A binder for this site has to satisfy several chemistries at once. The target is a GTP-binding protein from bacteria, and the sequence shown may be only one domain of it. The effects on binding described here, like the structures, are computed predictions; nothing has been measured in the laboratory.

Target: MSKYPDNIVFNYEDNEFDAYKKEYPTSTTSQKFSIDVIDKSLPHECIKHFETQIKELQQTYKKIKEEYEWTELIYKSDYRFKPDVGSIYHLYQKKDKTNFLSIIEPDSWNQNYIGSFRLLSFGKWKKV

Starting binder: SELKKILKIAIKKLKKLLKDAKKKGDDSEDTKQAIKLIKAFIKVLEKALDNDPNSKDNVTGMMYDILDGVDDDNEDIKPLKQKVKKFKKLLEQ

The predicted pose of the binder on its target:
């Protein structure tokens, strides 16, 4: 079917994030814990500790989402070589809006440069 | 092997082309790009000569990118593109 991982997207199950605007998306009505319901009578340091943990999770989620999006973009692009793990390659966009991956560095020609990426373990790509 | 002979000939011809491009002493962006591109292709061919992993795929990929992605009208790049076309024909024999 696809050369992408067959894993379920974060919202794929029956848990829709759409009802959860500024906080974490919530899963069901039977699970009531969210950052909105933290009791503000708690000690200030306790509240701040939980807020920091939630912010760290949000930053981690954003990072994972960005890596997934770059990885997907590269596997949708055109290339005529087999990338090596650990190597860096350069992504360009043609005038017809199709993308291609090349070994040629951006300073070597006049192509519309998008970014450079390193192939990592498990077939994911990291922007460098 | 026959592939190694073809690679050695291509590297020799490209090194001469690189020397000629540097002798022009032209500071234009097109000349600087041509020199960078010639150097990069020589490096990929040298890795293929040394049998580095996936090096043949890298030669093929870069060869097609040069042929498809470089304008025929650029006088500084035209000699490289012509040599890459001849190299492609030798590989296809």
């Amino acid at each position: 079917m696809s050369k992408y991982p067959d894993n379920i997207v974060f919202n794929y199950e029956d848990n829709e994030f759409d009802a959860y605007k500024k906080e974490y998306p919530t899963s069901t009505t039977s699970q009531k814990f969210s950052i909105d319901v933290i009791d503000k009578s708690l000690p200030h340091e306790c509240i701040k500790h939980f807020e920091t943990q939630i912010k760290e999770l949000q930053q981690t989620y954003k990072k994972i989402k960005e890596e997934y999006e770059w990885t997907e973009l590269i596997y949708k692009s055109d290339y005529r070589f087999k990338p090596d793990v650990g190597s860096i390659y350069h992504l360009y966009q043609k005038k017809d809006k199709t993308n291609f991956l090349s070994i040629i560095e951006p300073d070597s020609w006049n192509q519309n440069y998008i970014g450079s990426f390193r192939l990592l373990s498990f077939g994911k790509w990291k922007k460098v | 092997s026959e592939l190694k002979k073809i690679l050695k000939i291509a590297i020799k011809k490209l090194k001469k082309l690189l020397k000629d491009a540097k002798k022009k002493g032209d500071d234009s962006e097109d000349t600087k790009q041509a020199i960078k591109l010639i150097k990069a292709f020589i490096k990929v061919l040298e890795k293929a000569l040394d049998n580095d992993p996936n090096s043949k795929d890298n030669v093929t990929g870069m060869m097609y990118d040069i042929l498809d992605g470089v304008d025929d009208d650029n006088e500084d790049i035209k000699p490289l593109k012509q040599k890459v076309k001849k190299f492609k024909k030798l590989l296809e024999q």

The target's site has three parts. One loop runs from Arg80 through Phe81, Lys82 and Pro83 to Asp84, mixing both charges with greasy surface. A strand carries Phe100, Leu101 and Ser102 and leads into Ile103 and Ile104. Beyond them lie Asp107 and Ser108 on a short helix, then Trp109, Asn110 and Gln111. The binder must cover the oily patches without leaving the charged and polar groups unanswered.

The starting binder, a 93-residue minibinder, does this with its second and third helices and the loop before the third. On helix 2, its Gln33, Lys36 and Leu37 face the target's Asp107 to Asn110 stretch and Ile104. In the loop, its Asn54 meets the target's Asp84. On helix 3, Asp57, Asn58, Met62, Tyr64, Asp65 and Gly69 spread across the rest. This is the first baseline. Each trial alters one residue of the current baseline, and a change is kept only if it is expected to improve binding.

## Trial 1: D65W

Asp65 sits on the binder's third helix, a small, negatively charged residue. What happens when the large aromatic Trp takes its place?

D65W is expected to hurt binding badly, so the baseline stands. Asp65 hydrogen-bonds to the target's Ser102 and rests against its Trp109. With Trp65 the model finds no placement it trusts, so no new contacts can be read. A likely reason is size: a bulky ring may not fit where a small side chain did.

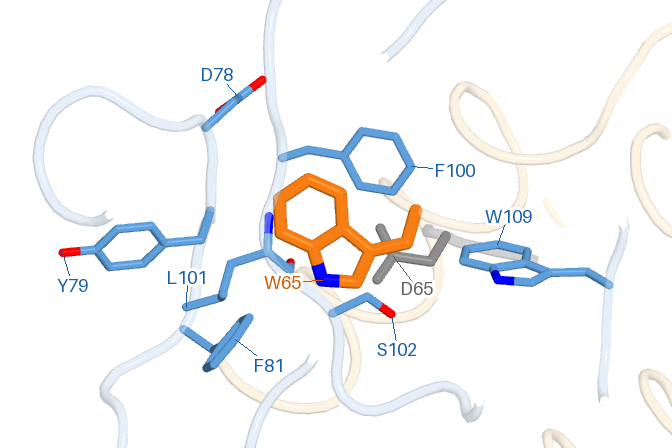
Close-up of D65W, with the old side chain gray, the new one orange and target residues, including Phe100, Ser102 and Trp109, blue. The close-ups each come from a single predicted structure, whose polar contacts are dashed; some don't hold up in repeat predictions, and the text doesn't count them.

## Trial 2: K36V

Lys36, on the binder's second helix, carries a positive charge on a long, flexible chain. Can the short, oily Val replace it?

K36V is expected to hurt binding badly, and the baseline is kept. Lys36 forms a salt bridge with the target's Asp107 and also touches Ser108. Val36 reaches Ile104 and Ser108 instead, and the whole pose shifts. The binder's Lys47 gains a salt bridge with the target's Asp84, but Gln33 loses its contacts with Ser108, Trp109 and Asn110. Probably the main cost is that Val, having no charge, leaves Asp107 unpaired.

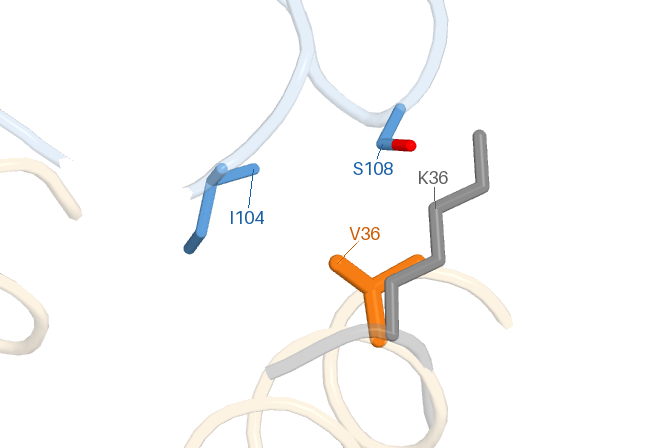
Close-up of K36V, the old binder laid onto the new pose, with target residues Ile104 and Ser108.

## Trial 3: I66L

Ile66 lies on helix 3, and Leu has the same size and the same oily character. Does moving the branch point along the side chain matter?

It seems to: I66L is expected to hurt, and the baseline does not move. Ile66 only grazes the target's Ile104, whereas Leu66 makes fuller contact with it. On contacts alone this looks like a gain, so they do not explain the loss.

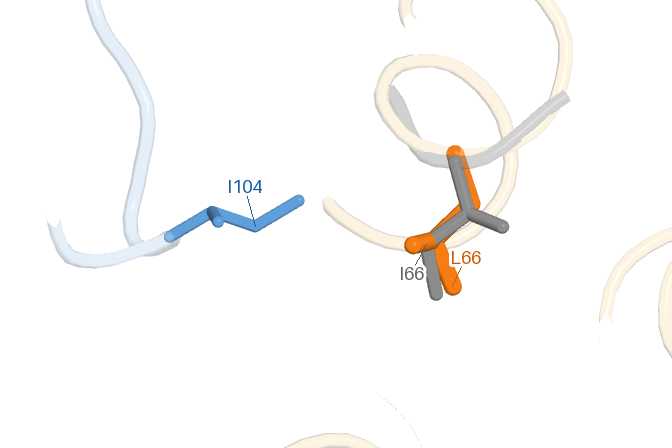
Close-up of I66L, with target residue Ile104.

## Trial 4: Q33N

Gln33, on helix 2, ends in an amide. Asn offers the same amide on a chain one carbon shorter. Is the shorter version good enough?

Q33N is expected to hurt, so Gln33 stays. Both residues lie against the target's Ser108 and Trp109, but only Gln33 hydrogen-bonds to Asn110. Lys36 picks up a side-chain hydrogen bond to the backbone of Asp107, which evidently does not make up the difference. The simplest inference is that Asn is too short to keep the bond to Asn110.

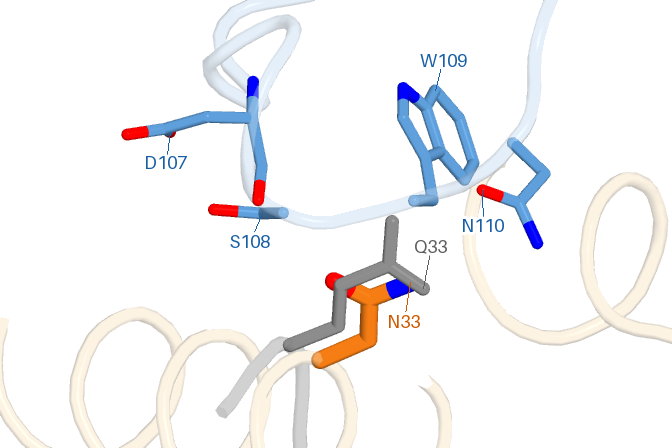
Close-up of Q33N, with target residues Asp107, Ser108, Trp109 and Asn110.

## Trial 5: D65Y

Return to Asp65 on helix 3. Tyr brings an aromatic ring, but one with a polar hydroxyl. Does that hydroxyl make the ring acceptable?

D65Y is expected to hurt binding badly, and the baseline is unchanged. Asp65's hydrogen bond to the target's Ser102 and its contact with Trp109 have no dependable replacement, because the model again settles on no trustworthy pose. The hydroxyl does not rescue the change, which fits the idea that a large ring is too big for this position.

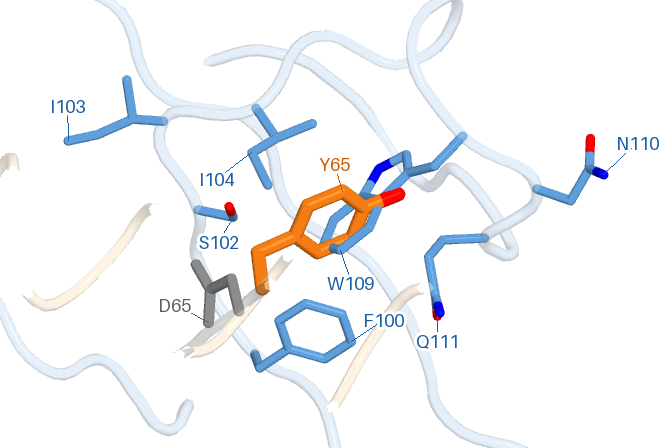
Close-up of D65Y, the variant laid onto the earlier design's pose, with target residues including Ser102, Ile104 and Trp109.

## Trial 6: P53G

Pro53 lies in the loop leading into helix 3. Pro is the stiffest residue and Gly the most flexible. What does the swap do?

P53G is expected to hurt, and Pro53 remains in the baseline. Pro53 itself has only a marginal contact with the target's Asp84, and Gly53 has no steady one. The larger effects are elsewhere: the pose shifts, and Lys36 loses its salt bridge with the target's Asp107. New contacts appear, among them a hydrogen bond from Asn58's side chain to the backbone of Lys82. Perhaps a looser loop holds the helices less firmly in place.

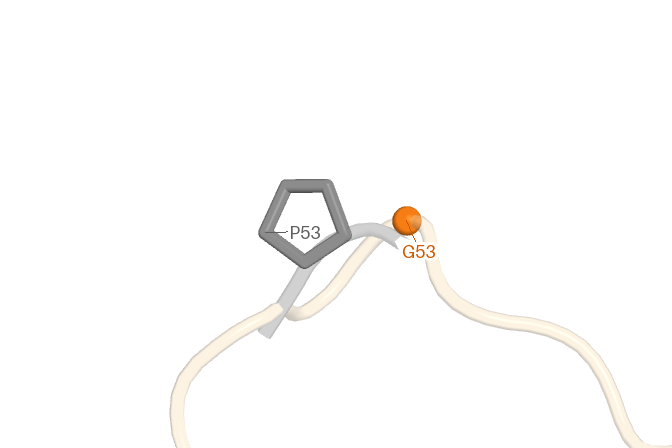
Close-up of P53G, where no target residue is close enough to be drawn.

## Trial 7: Y64L

Tyr64, on helix 3, is a broad aromatic residue. Will Leu, also oily but smaller and without a ring, serve as well?

Y64L is expected to hurt, leaving the baseline as it was. Tyr64 lies against the target's Arg80. Leu64 still touches Arg80, and its backbone gains a hydrogen bond to that residue. The pose shifts, however, and Gln33 loses its hydrogen bond to Asn110. One plausible reason is that an aromatic ring suits a positively charged Arg better than Leu's smaller side chain does.

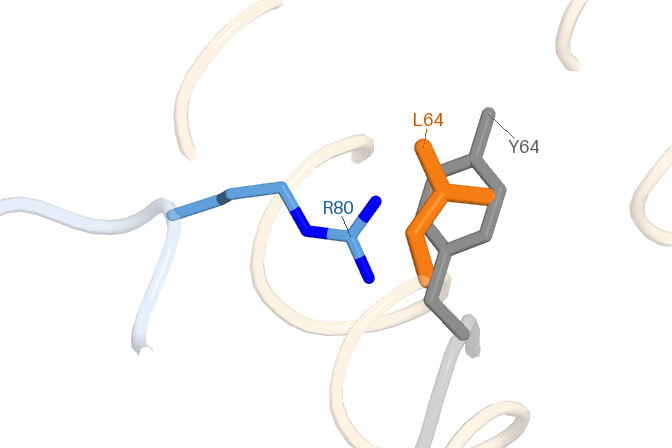
Close-up of Y64L, with target residue Arg80.

## Trial 8: D57E

Asp57 sits near the start of helix 3. Glu keeps the negative charge but is one carbon longer. Does the extra length matter?

D57E is expected to help, and it becomes part of the baseline. The contacts give little hint of why. Asp57 rests on the target's Phe81, while Glu57 makes only marginal contact with Arg80, Phe81 and Lys82. Nearby, Asn54 shifts its packing from Asp84 to Lys82, and Lys36 no longer packs on Ser108. The gain is best left unexplained.

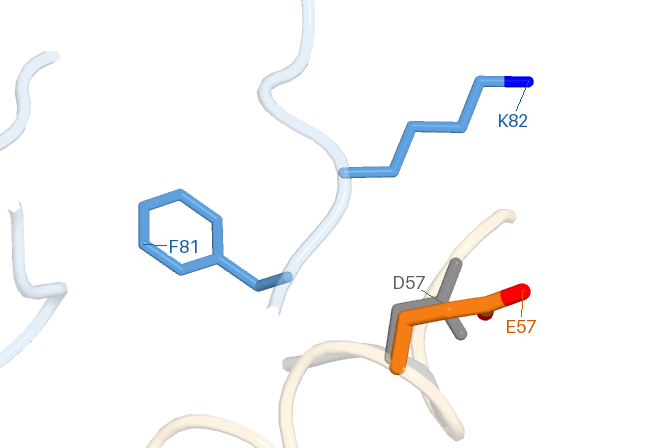
Close-up of D57E, with target residues Phe81 and Lys82.

## Trial 9: G69A

Gly69, towards the end of helix 3, has no side chain. Can it take the smallest one, Ala's single methyl?

G69A is expected to hurt, so the baseline keeps its Gly. The backbone hydrogen bond from position 69 to the target's Gln111 survives, and Ala69 adds contact with Trp109. In exchange, Asn54 loses its contact with Lys82, and Gly61 loses a backbone-to-backbone hydrogen bond with Arg80. It may be that even a methyl group crowds this spot slightly.

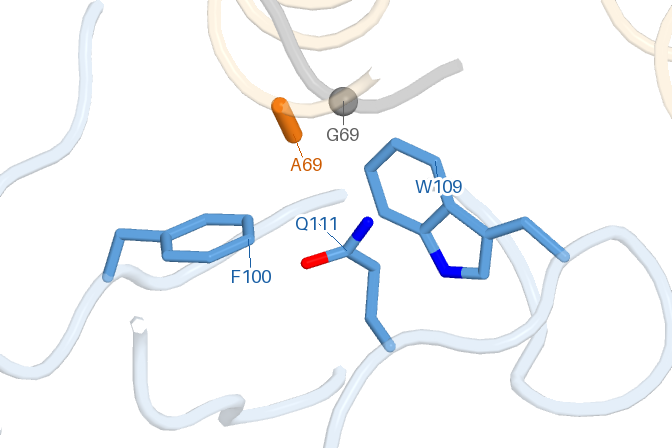
Close-up of G69A, with target residues Phe100, Trp109 and Gln111.

## Trial 10: D65F

At position 65 on helix 3, Phe offers a ring with no polar group at all. Could a purely oily side chain exploit the target's Trp109?

D65F is expected to hurt binding badly, and Asp65 stays. Its hydrogen bond to Ser102 and its contact with Trp109 are again replaced by nothing readable, since the model cannot place the variant with confidence. Phe is both bulky and unable to hydrogen-bond through its side chain, so it probably fails to fit and leaves Ser102 unsatisfied.

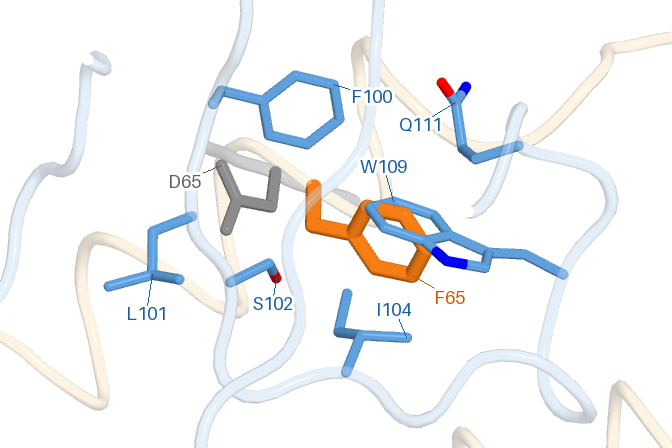
Close-up of D65F, the variant laid onto the earlier design's pose, with target residues including Phe100, Ser102 and Trp109.

## Trial 11: L37M

Leu37, on helix 2, is an oily residue. Met is similar in size but more flexible. Does the flexibility buy anything?

L37M is expected to make no real difference, and the baseline retains Leu37. Leu37 covers the target's Ile104 and Ser108; Met37 covers both and touches Trp109 too. The two side chains are probably interchangeable here because both are oily and of similar bulk.

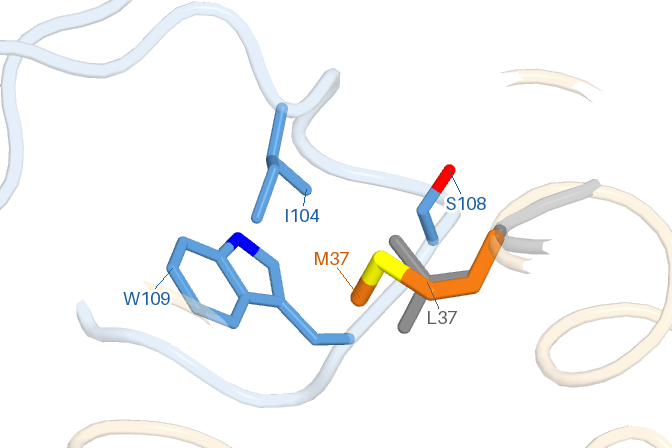
Close-up of L37M, with target residues Ile104, Ser108 and Trp109.

## Trial 12: G69T

Thr at position 69 adds a branched side chain with a hydroxyl. Can new polar contacts justify filling the space beside Gly69?

G69T is expected to hurt, and Gly69 is retained. The backbone hydrogen bond to the target's Gln111 persists, the Thr side chain adds another to the same residue, and Phe100 is touched as well. Yet Gln33, on the other helix, loses its hydrogen bond to Asn110. As a tentative reading, the added bulk costs more than its contacts return.

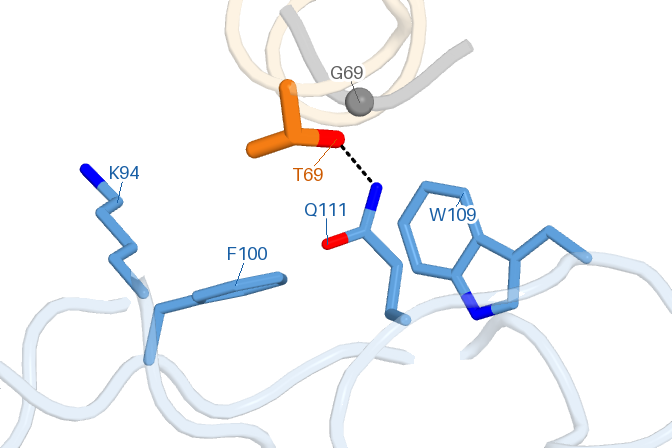
Close-up of G69T, with target residues Lys94, Phe100, Trp109 and Gln111.

## Trial 13: E57S

Position 57 now holds Glu. Ser is much shorter and uncharged, with a small hydroxyl. What is gained or lost?

E57S is expected to help, and Ser57 enters the baseline. Where Glu57 has only marginal contacts with Arg80, Phe81 and Lys82, Ser57's side chain hydrogen-bonds to the backbone of Lys82. Asn54 makes a similar bond to that backbone and packs on Asp84 again. These added hydrogen bonds are the likely source of the gain.

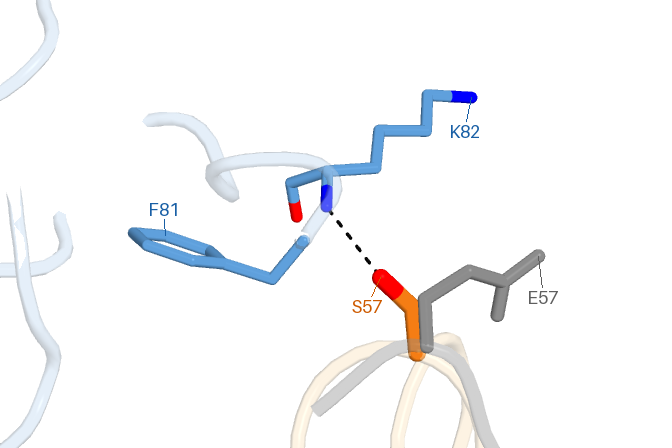
Close-up of E57S, with target residues Phe81 and Lys82.

## Trial 14: I66L

With Ser57 in place, does Leu at position 66 of helix 3 fare any differently?

I66L is once more expected to hurt, and Ile66 stays in the baseline. The contacts tell the same story as before: Ile66 barely reaches the target's Ile104, and Leu66 reaches it properly. The drawback must lie in something the contacts do not show.

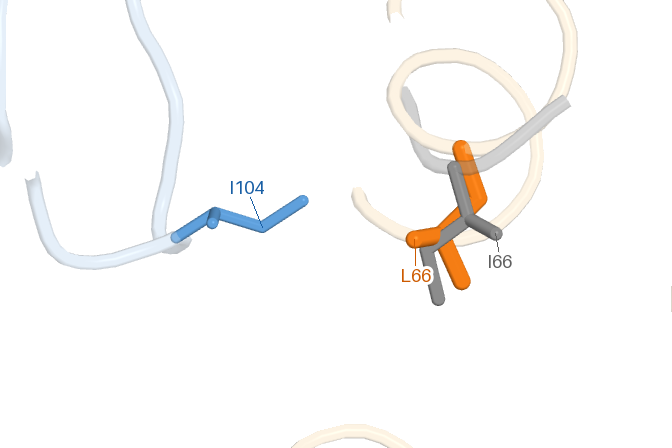
Close-up of I66L, with target residue Ile104.

## Trial 15: N54Y

Asn54 sits in the loop before helix 3, a small residue with a polar amide. Would a large Tyr grip the target's loop better?

N54Y is expected to hurt, so Asn54 remains. Its side chain hydrogen-bonds to both Asp84 and the backbone of Lys82. Tyr54 adds contact with Pro83 while still touching Lys82 and Asp84, but both hydrogen bonds vanish, as does Gly61's backbone bond with Arg80. The extra surface probably does not repay the lost polar contacts.

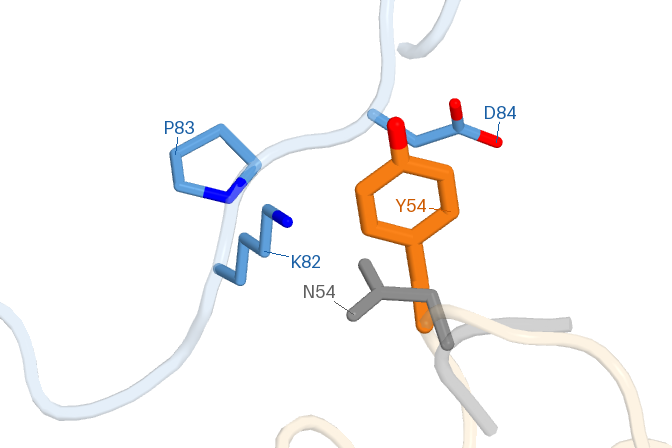
Close-up of N54Y, with target residues Lys82, Pro83 and Asp84.

## Trial 16: D65N

Asn is nearly the same size and shape as Asp but carries no charge. Does position 65 need the charge, or only the shape?

D65N is expected to hurt, though less than the aromatic residues do there, and the baseline holds. Asn65 keeps the hydrogen bond to the target's Ser102 and the contact with Trp109, and even packs on Ser102. Leu37 loses its contact with Ser108. Since size is nearly unchanged, the missing negative charge is a reasonable suspect, though no contact shows what it pairs with.

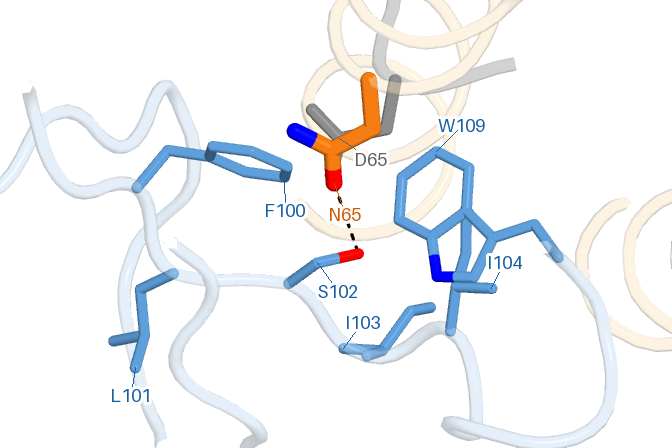
Close-up of D65N, with target residues including Ser102, Ile104 and Trp109.

## Where the design ends up

The best design is the baseline carrying Ser57. It differs from the starting binder only at that position, where Asp became Glu and then Ser, and it is predicted to bind far better than the start.

Final binder: SELKKILKIAIKKLKKLLKDAKKKGDDSEDTKQAIKLIKAFIKVLEKALDNDPNSKSNVTGMMYDILDGVDDDNEDIKPLKQKVKKFKKLLEQ

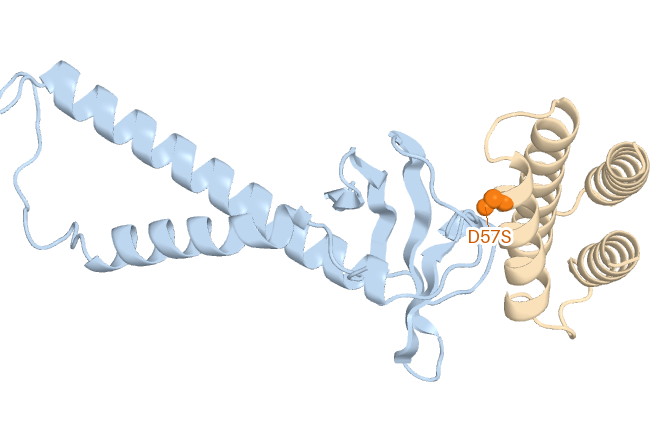
The whole final complex, target pale blue and binder pale orange, with the side chain that differs from the start, at position 57, as orange spheres.

## What this target wants from a binder

The predictions favor a binder that answers the target's polar groups precisely and adds bulk sparingly. On helix 2, position 36 wants a positive charge for the target's Asp107, and position 33 wants a side chain long enough to hydrogen-bond to Asn110. Position 37 needs an oily residue over Ile104; Leu and Met look equivalent.

In the loop, a small polar Asn at position 54 serves Lys82 and Asp84 better than a large ring, and Pro53 is best left alone. At position 57, Ser is favored over Glu, and Glu over Asp, with a hydrogen bond to the backbone of Lys82 the probable advantage of Ser.

Further along helix 3, position 64 favors an aromatic residue against Arg80. Position 65 favors a small, negatively charged Asp: Asn is a poorer substitute, and Trp, Tyr and Phe are far worse. Position 69 favors Gly, since both Ala and Thr are expected to weaken binding despite new contacts. Ile is preferred to Leu at position 66, for reasons the contacts do not reveal.

The broader lesson is to avoid trading a well-placed polar contact for more surface, and not to judge a change by the contacts it adds. Several changes here gain contacts and are still expected to hurt.